# Substitutions in a minibinder directed at a tRNA adenosine deaminase

The target was a tRNA(adenine(34)) deaminase from the Bacteroidota/Chlorobiota group, with the sequence: MTDDDVMMHRCEALGREAAAKGEAPVGAVIVQNGIIISEAQEASKSKQDITCHAEIEAIRLATQKLHNRILSDCELYTTHEPCVMCSYVIRFHRIRRVVYKNASEYLGGDTSSMPVLTTGEVPAHWSKPPVVERWDDAGG

The starting design was a 77-residue helical minibinder: MSKKEKLIKKLEKLLKKFEKLIKKSKSKDSESFKAFYQAVLVIKNKVKKNDSEDDDEILEDMIKLVKKAIKKIEKQQ

Here is the predicted structure of the unmutated complex.
Amino acid sequence: MTDDDVMMHRCEALGREAAAKGEAPVGAVIVQNGIIISEAQEASKSKQDITCHAEIEAIRLATQKLHNRILSDCELYTTHEPCVMCSYVIRFHRIRRVVYKNASEYLGGDTSSMPVLTTGEVPAHWSKPPVVERWDDAGG
Amino acid sequence: MSKKEKLIKKLEKLLKKFEKLIKKSKSKDSESFKAFYQAVLVIKNKVKKNDSEDDDEILEDMIKLVKKAIKKIEKQQ
């Protein structure tokens, strides 16, 4: 079981917890140097705030814990492809790597026709895009 | 008018143009354009309600991305 497998299984457990509460089944973790520094679940319905996606919640917690809005030594794991909004936030905080399991048909920042997560067509002051990997559950 | 207010006005004008193009579009990409449009609206409204040292940068980024989206949808029509 790889480190990516461990982190993604944790995201999936968080997603199941969110689903049990009536939220979309999305979980996310932020990892720094192999250590989970924040975990979050989808909360947009319970908080009545469309910006309370699991990815954004995990980033908020990570910036608070590290006292730093720049997360360039961090990796984001999430159960679902980040949407356009989350993709911008990921880029803004300069996360170096994103791993996700499930693609989004039309909302995704990697696979859609508006690939905000990976595009090089950005203002010059943006950092280069994160490394983006799709997690493949080869073991089951 | 502050720089932030000028940027919001510029972004709103671009969003109106983009929305019209989306409504005319029969492209398979129209759902992605709609999702992108909604995401920019959410970000603009958050910036409008909050004062942050990052507001101008965020608004400039949104303007650039919407201009790119407009060019892309225009090429498909």

The site on the target combined the helical residues V84, M85, Y88 and F92 with loops carrying D49–T51, R69, Y106, S113–V116 and E121–W126. The binder met it with its second and third helices. All structures and binding outcomes described here were computed, and none was measured. Each step altered the working design, the best obtained up to that point, and was compared with it.

## K72→R

K72→R gave a predicted loss and was set aside. In helix 3 of the binder, arginine preserved the lysine's hydrogen bond to the backbone of target S113, and binder D29 gained one to the same serine. However, binder S32 and A69 stopped packing against target Y106 and M114, respectively. The bulkier guanidinium group may have kept its polar partner at the expense of the surrounding fit.

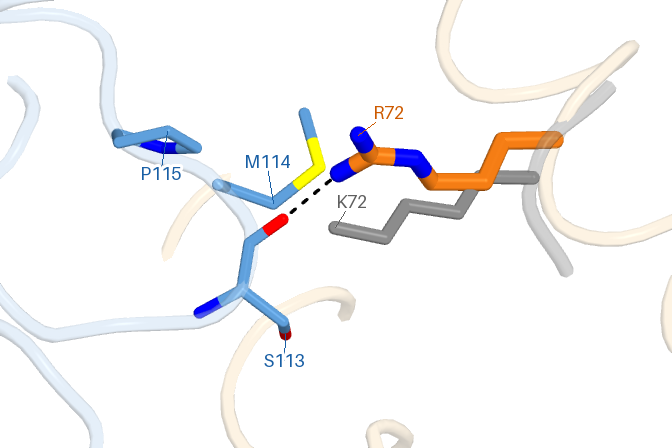
K72→R beside target S113, M114 and P115, with the old side chain in gray, the new one in orange and target residues in blue. These views use one predicted model apiece and draw its polar contacts as dashes; a bond that most other predictions lack is treated as absent in the text.

## D61→A

D61→A ranked far lower and was discarded. The aspartate, in helix 3, had hydrogen-bonded to target Y88, H125 and W126 while packing against Y88 and W126. A methyl group cannot accept hydrogen bonds, and the variant could not be placed reliably on the target. This suggested that the carboxylate anchored the helix among these aromatic donors.

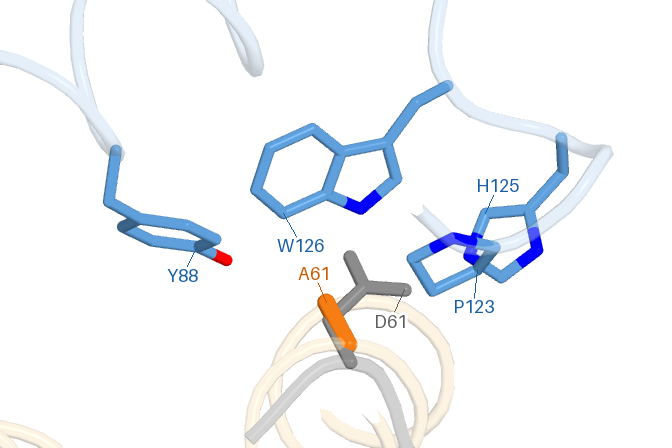
D61→A with target Y88, P123, H125 and W126.

## S32→E

S32→E underperformed badly in silico and was dropped. The serine in helix 2 had rested on target Y106 and hydrogen-bonded to its backbone. Glutamate left the binding mode uncertain, perhaps because a longer, charged side chain could not fit so close to the loop.

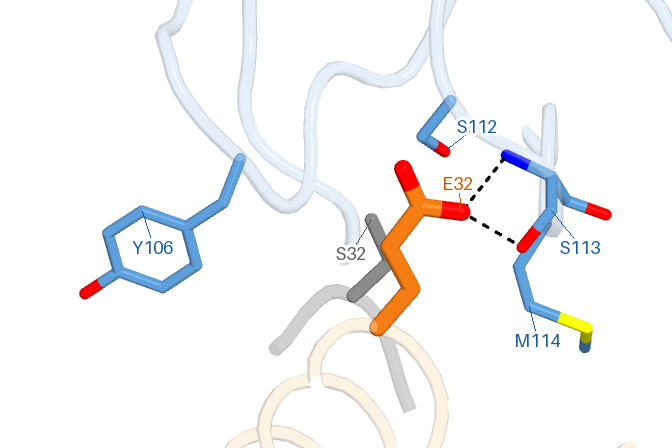
S32→E with target Y106, S112, S113 and M114.

## K46→Q/K72→H

K46→Q/K72→H produced a large predicted loss and was not kept. Binder K46, in helix 2, had formed a salt bridge with target D49 and touched T51, while binder K72 had reached the backbone of target S113. Glutamine lacks the charge for the former role and histidine may lack the reach for the latter. No dependable arrangement emerged, and the loss could not be assigned to either substitution.

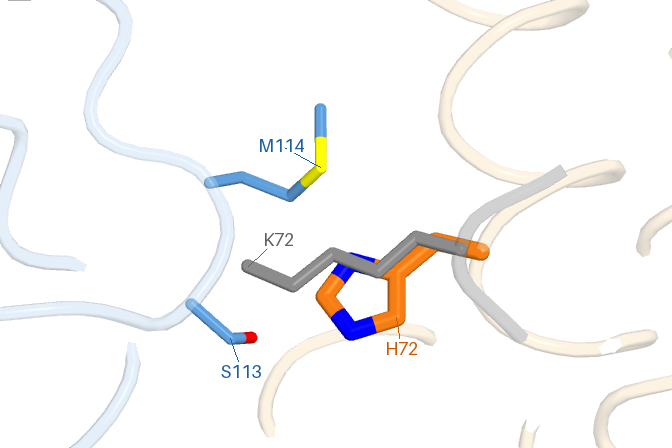
K72→H with target S113 and M114.

## S32→R

S32→R came out far behind in the prediction and was rejected. The serine's close approach to target Y106 gave way to a complex that could not be modelled with confidence. Since both charges had now fared poorly here, size seemed a likelier obstacle than the sign of the charge.

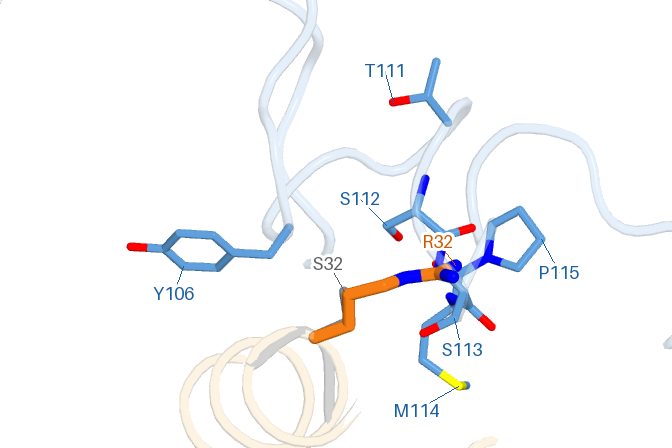
S32→R, laid onto the earlier design's pose, with target Y106 and the stretch from T111 to P115.

## E57→L

E57→L gave a predicted gain and entered the working design. The glutamate in helix 3 had lain against target F92, whereas leucine packed against target H125. Elsewhere, binder K46 lost touch with target T51. A nonpolar side chain can cover a histidine ring without the cost of desolvating a charge, which may have helped.

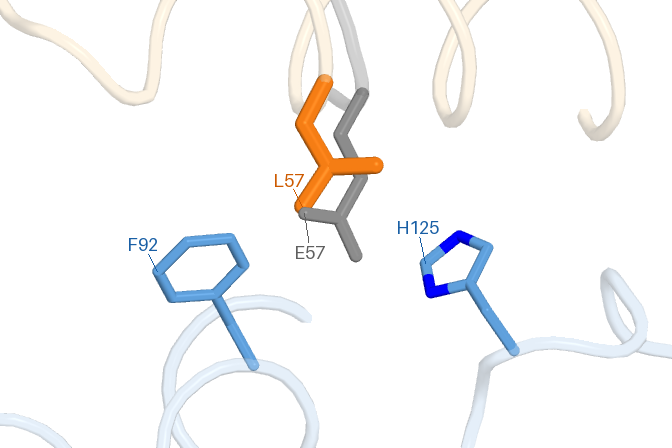
E57→L with target F92 and H125.

## V42→I/K64→V

V42→I/K64→V outperformed the working design in silico, and both substitutions were carried forward. In helix 2, the valine had packed against target I50 and M85, and the longer isoleucine reached I50 and T51. In helix 3, valine replaced lysine against target P123, offering a compact hydrocarbon surface to the proline ring. Binder L65 also gained contact with target V116, while binder S32 gave up a hydrogen bond to target S113. Better nonpolar packing was a plausible cause, but neither substitution was tested alone.

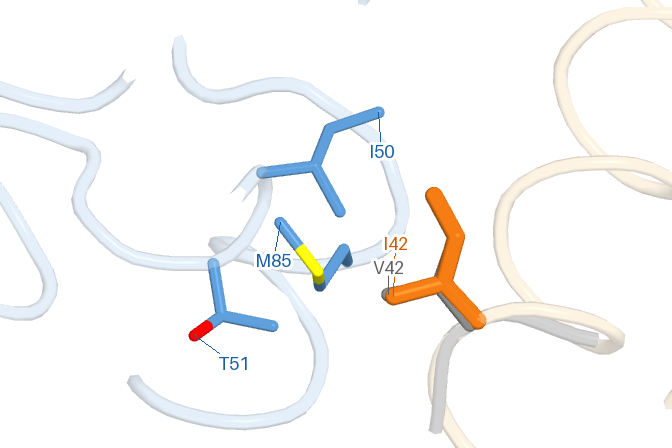
V42→I with target I50, T51 and M85.

## D29→H

D29→H left the ranking essentially unchanged and was not adopted. At the start of helix 2, the aspartate had only grazed target S113, and histidine merely brushed target E105, Y106 and L107. Binder I42 lost its packing against target I50. Position 29 appeared too peripheral for this exchange to matter.

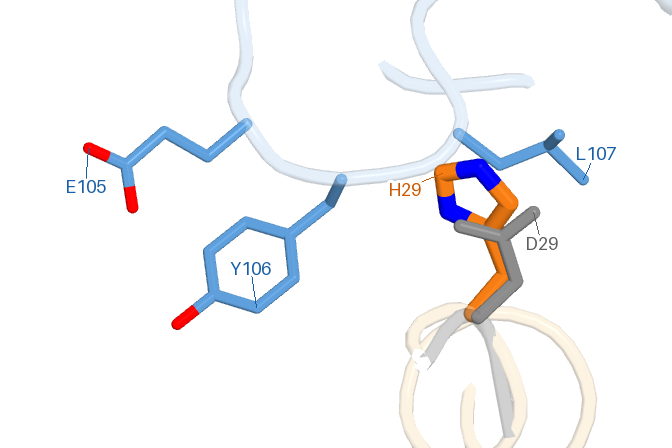
D29→H, with the old binder laid onto the new pose, near target E105, Y106 and L107.

## F18→Y

F18→Y came out level in the prediction, so phenylalanine stayed. Neither side chain, in helix 1, made lasting contact with the target, leaving the added hydroxyl without a partner there. Binder Q38 took over from binder I42 in packing against target I50, with no evident consequence.

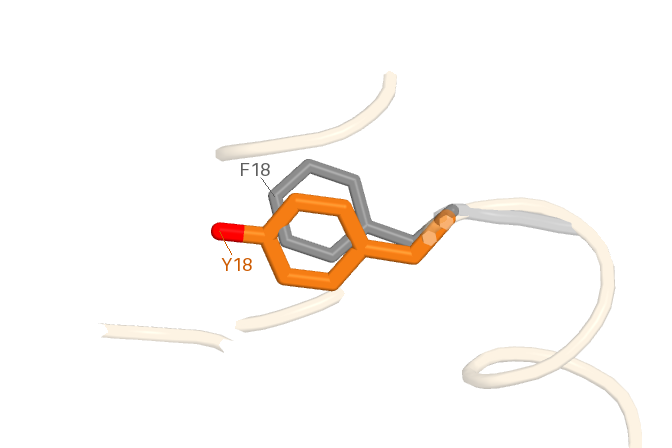
F18→Y, with the old binder laid onto the new pose and no target residue near enough to draw.

## L57→E

The reversion L57→E ranked about the same, and leucine was retained. Position 57 moved from target H125 back to F92. Binder D29 and S32 gained hydrogen bonds to target S113, while binder L65 and A69 lost their packing on target V116 and M114. These changes may have offset one another. Leucine's earlier advantage was thus not reproduced alongside binder I42 and V64, and its value remained uncertain.

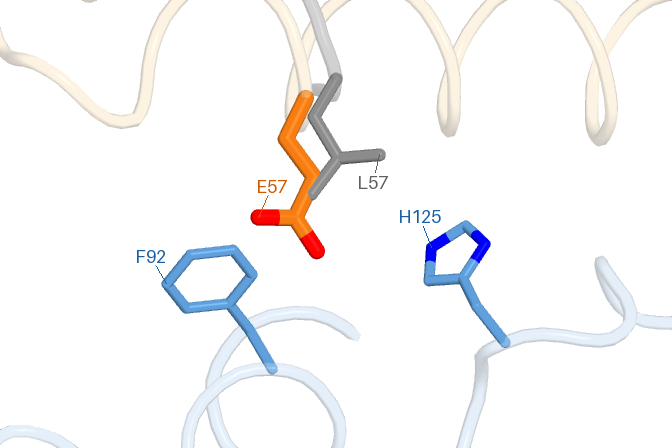
L57→E with target F92 and H125.

## M62→E

M62→E was expected to hurt binding severely and was discarded. The methionine in helix 3 had packed against target Y88, and with glutamate the binder found no well-defined position. Burying a carboxylate in place of a flexible, nonpolar side chain was probably costly. The contrast with neighboring binder D61 suggested that an acid suited this region only where hydrogen-bond donors were suitably placed.

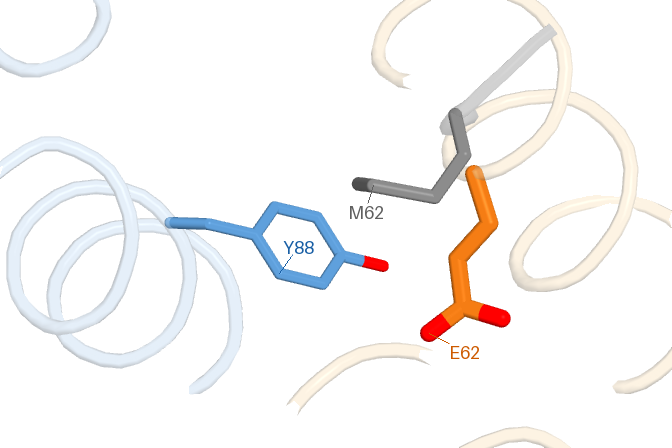
M62→E with target Y88.

## K44→M

K44→M made no appreciable predicted difference and was not taken forward. Although the position lay in helix 2, neither lysine nor methionine engaged the target consistently, so the added hydrophobicity had no target surface to cover. Binder S32 regained a hydrogen bond to target S113 without apparent benefit.

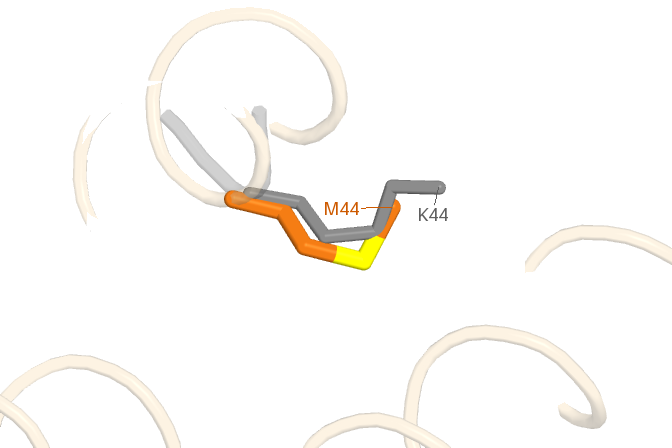
K44→M, with no target residue close enough to be shown.

## K28→Y/F33→M

K28→Y/F33→M ranked lower, and the working design stood. In the loop before helix 2, tyrosine packed against target Y106, which the lysine had scarcely reached. Within the helix, methionine packed against target L107, replacing the phenylalanine's marginal contact with target M114. These seemingly fuller contacts did not explain the loss, and the effects of the substitutions could not be separated.

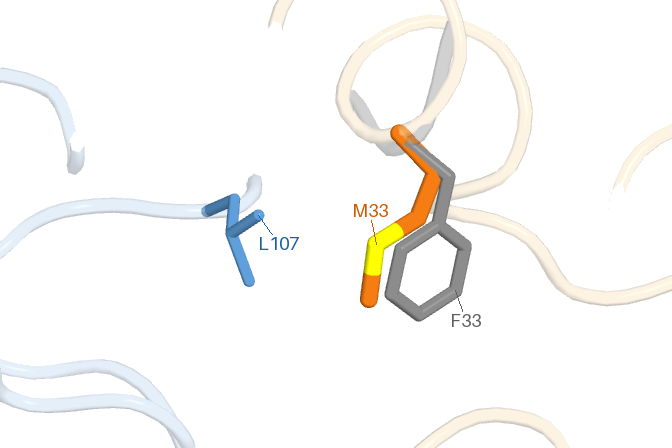
F33→M, with the old binder laid onto the new pose, beside target L107.

## S32→W/V64→M

S32→W/V64→M fell far behind in the prediction and was rejected. Where serine had packed only against target Y106, tryptophan spread across Y106, L107, S112 and M114 and hydrogen-bonded to S112. Methionine kept the valine's contact with target P123 and added W126. Binder K68 formed a salt bridge with target E121, binder L65 shifted from target V116 to M114, and binder I43 lost target M85.

More contacts therefore did not mean stronger predicted binding. The indole may have displaced the helices, consistent with the other large residues tried at position 32, although a contribution from the methionine could not be excluded.

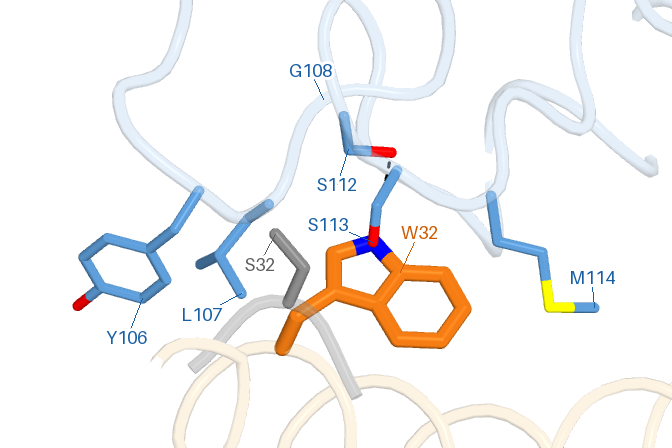
S32→W with target Y106, L107, G108, S112, S113 and M114.

## D61→I

D61→I brought a large predicted loss and was dropped. The aspartate's hydrogen bonds to target Y88, H125 and W126 were unavailable to isoleucine, and no trustworthy complex was obtained. Isoleucine offers more packing surface than alanine yet also fared poorly, which pointed to missing polar chemistry more than missing volume.

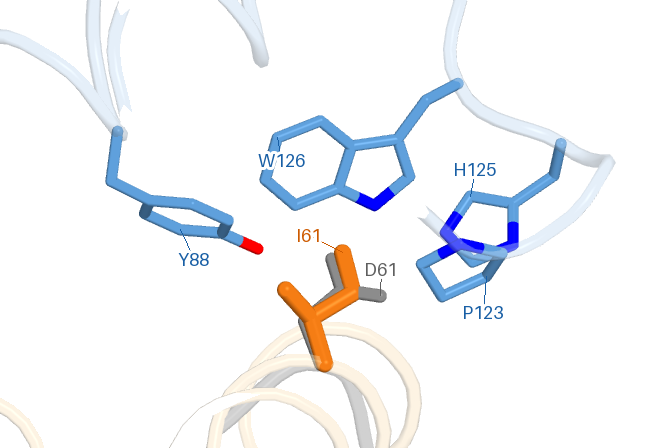
D61→I, laid onto the earlier design's pose, with target Y88, P123, H125 and W126.

## F36→R/D61→W

F36→R/D61→W underperformed by a wide margin in silico and was not retained. Arginine put a charge where the phenylalanine of helix 2 had packed against target V84, and tryptophan put a bulky ring where the aspartate had bonded to target Y88, H125 and W126. The binder's placement became unresolved. Because the other replacements of D61 had caused large predicted losses alone, this step said little about position 36.

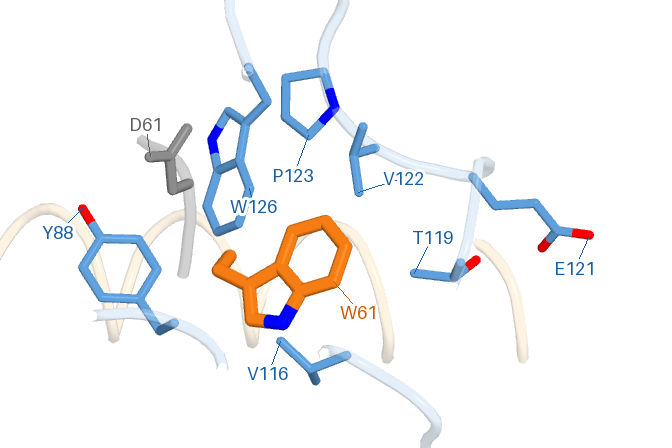
D61→W with target Y88, V116, P123, W126 and neighboring residues.

## The final design

The best design overall carried V42→I/E57→L/K64→V. It ranked far higher than the starting design, and its interface was predicted with confidence.

Its sequence was: MSKKEKLIKKLEKLLKKFEKLIKKSKSKDSESFKAFYQAVLIIKNKVKKNDSEDDDLILEDMIVLVKKAIKKIEKQQ

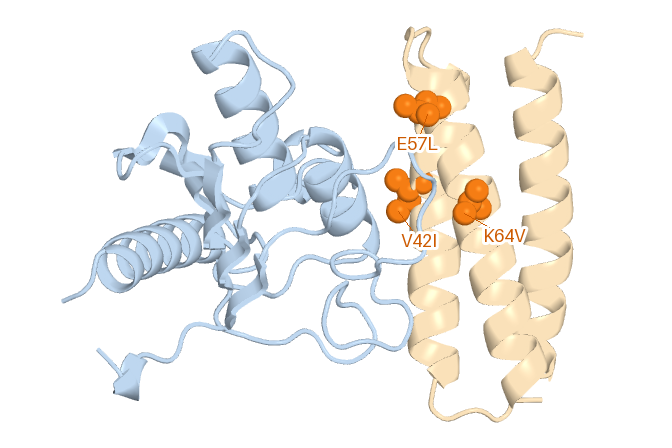
The final complex, with the target in pale blue, the binder in pale orange and side chains that differ from the start as orange spheres.

## What the predictions favored

The clearest preferences were for an aspartate at binder position 61, accepting hydrogen bonds from target Y88, H125 and W126, a nonpolar methionine at 62 against target Y88, and a small serine at 32 beside target Y106.

Around these positions, the predictions favored nonpolar packing. Binder I42 on target I50 and T51 and binder V64 on target P123 were expected to help as a pair, while support for binder L57 on target H125 was less consistent. Binder F36, A39 and I43 covered target V84 and M85, and binder L65 and A69 covered target V116 and M114, although none was varied alone.

Polar contacts completed the interface. Binder K46 paired with target D49, binder E53 and D54 paired with target R69, and binder K72 bonded to the backbone of target S113, where lysine ranked above arginine.

The predictions argued against large or charged residues at binder position 32, nonpolar replacements at 61 and an acid at 62. The substitutions at 18, 29 and 44, which made little or no target contact, offered no predicted advantage, and additional contacts alone were an unreliable guide to a better design.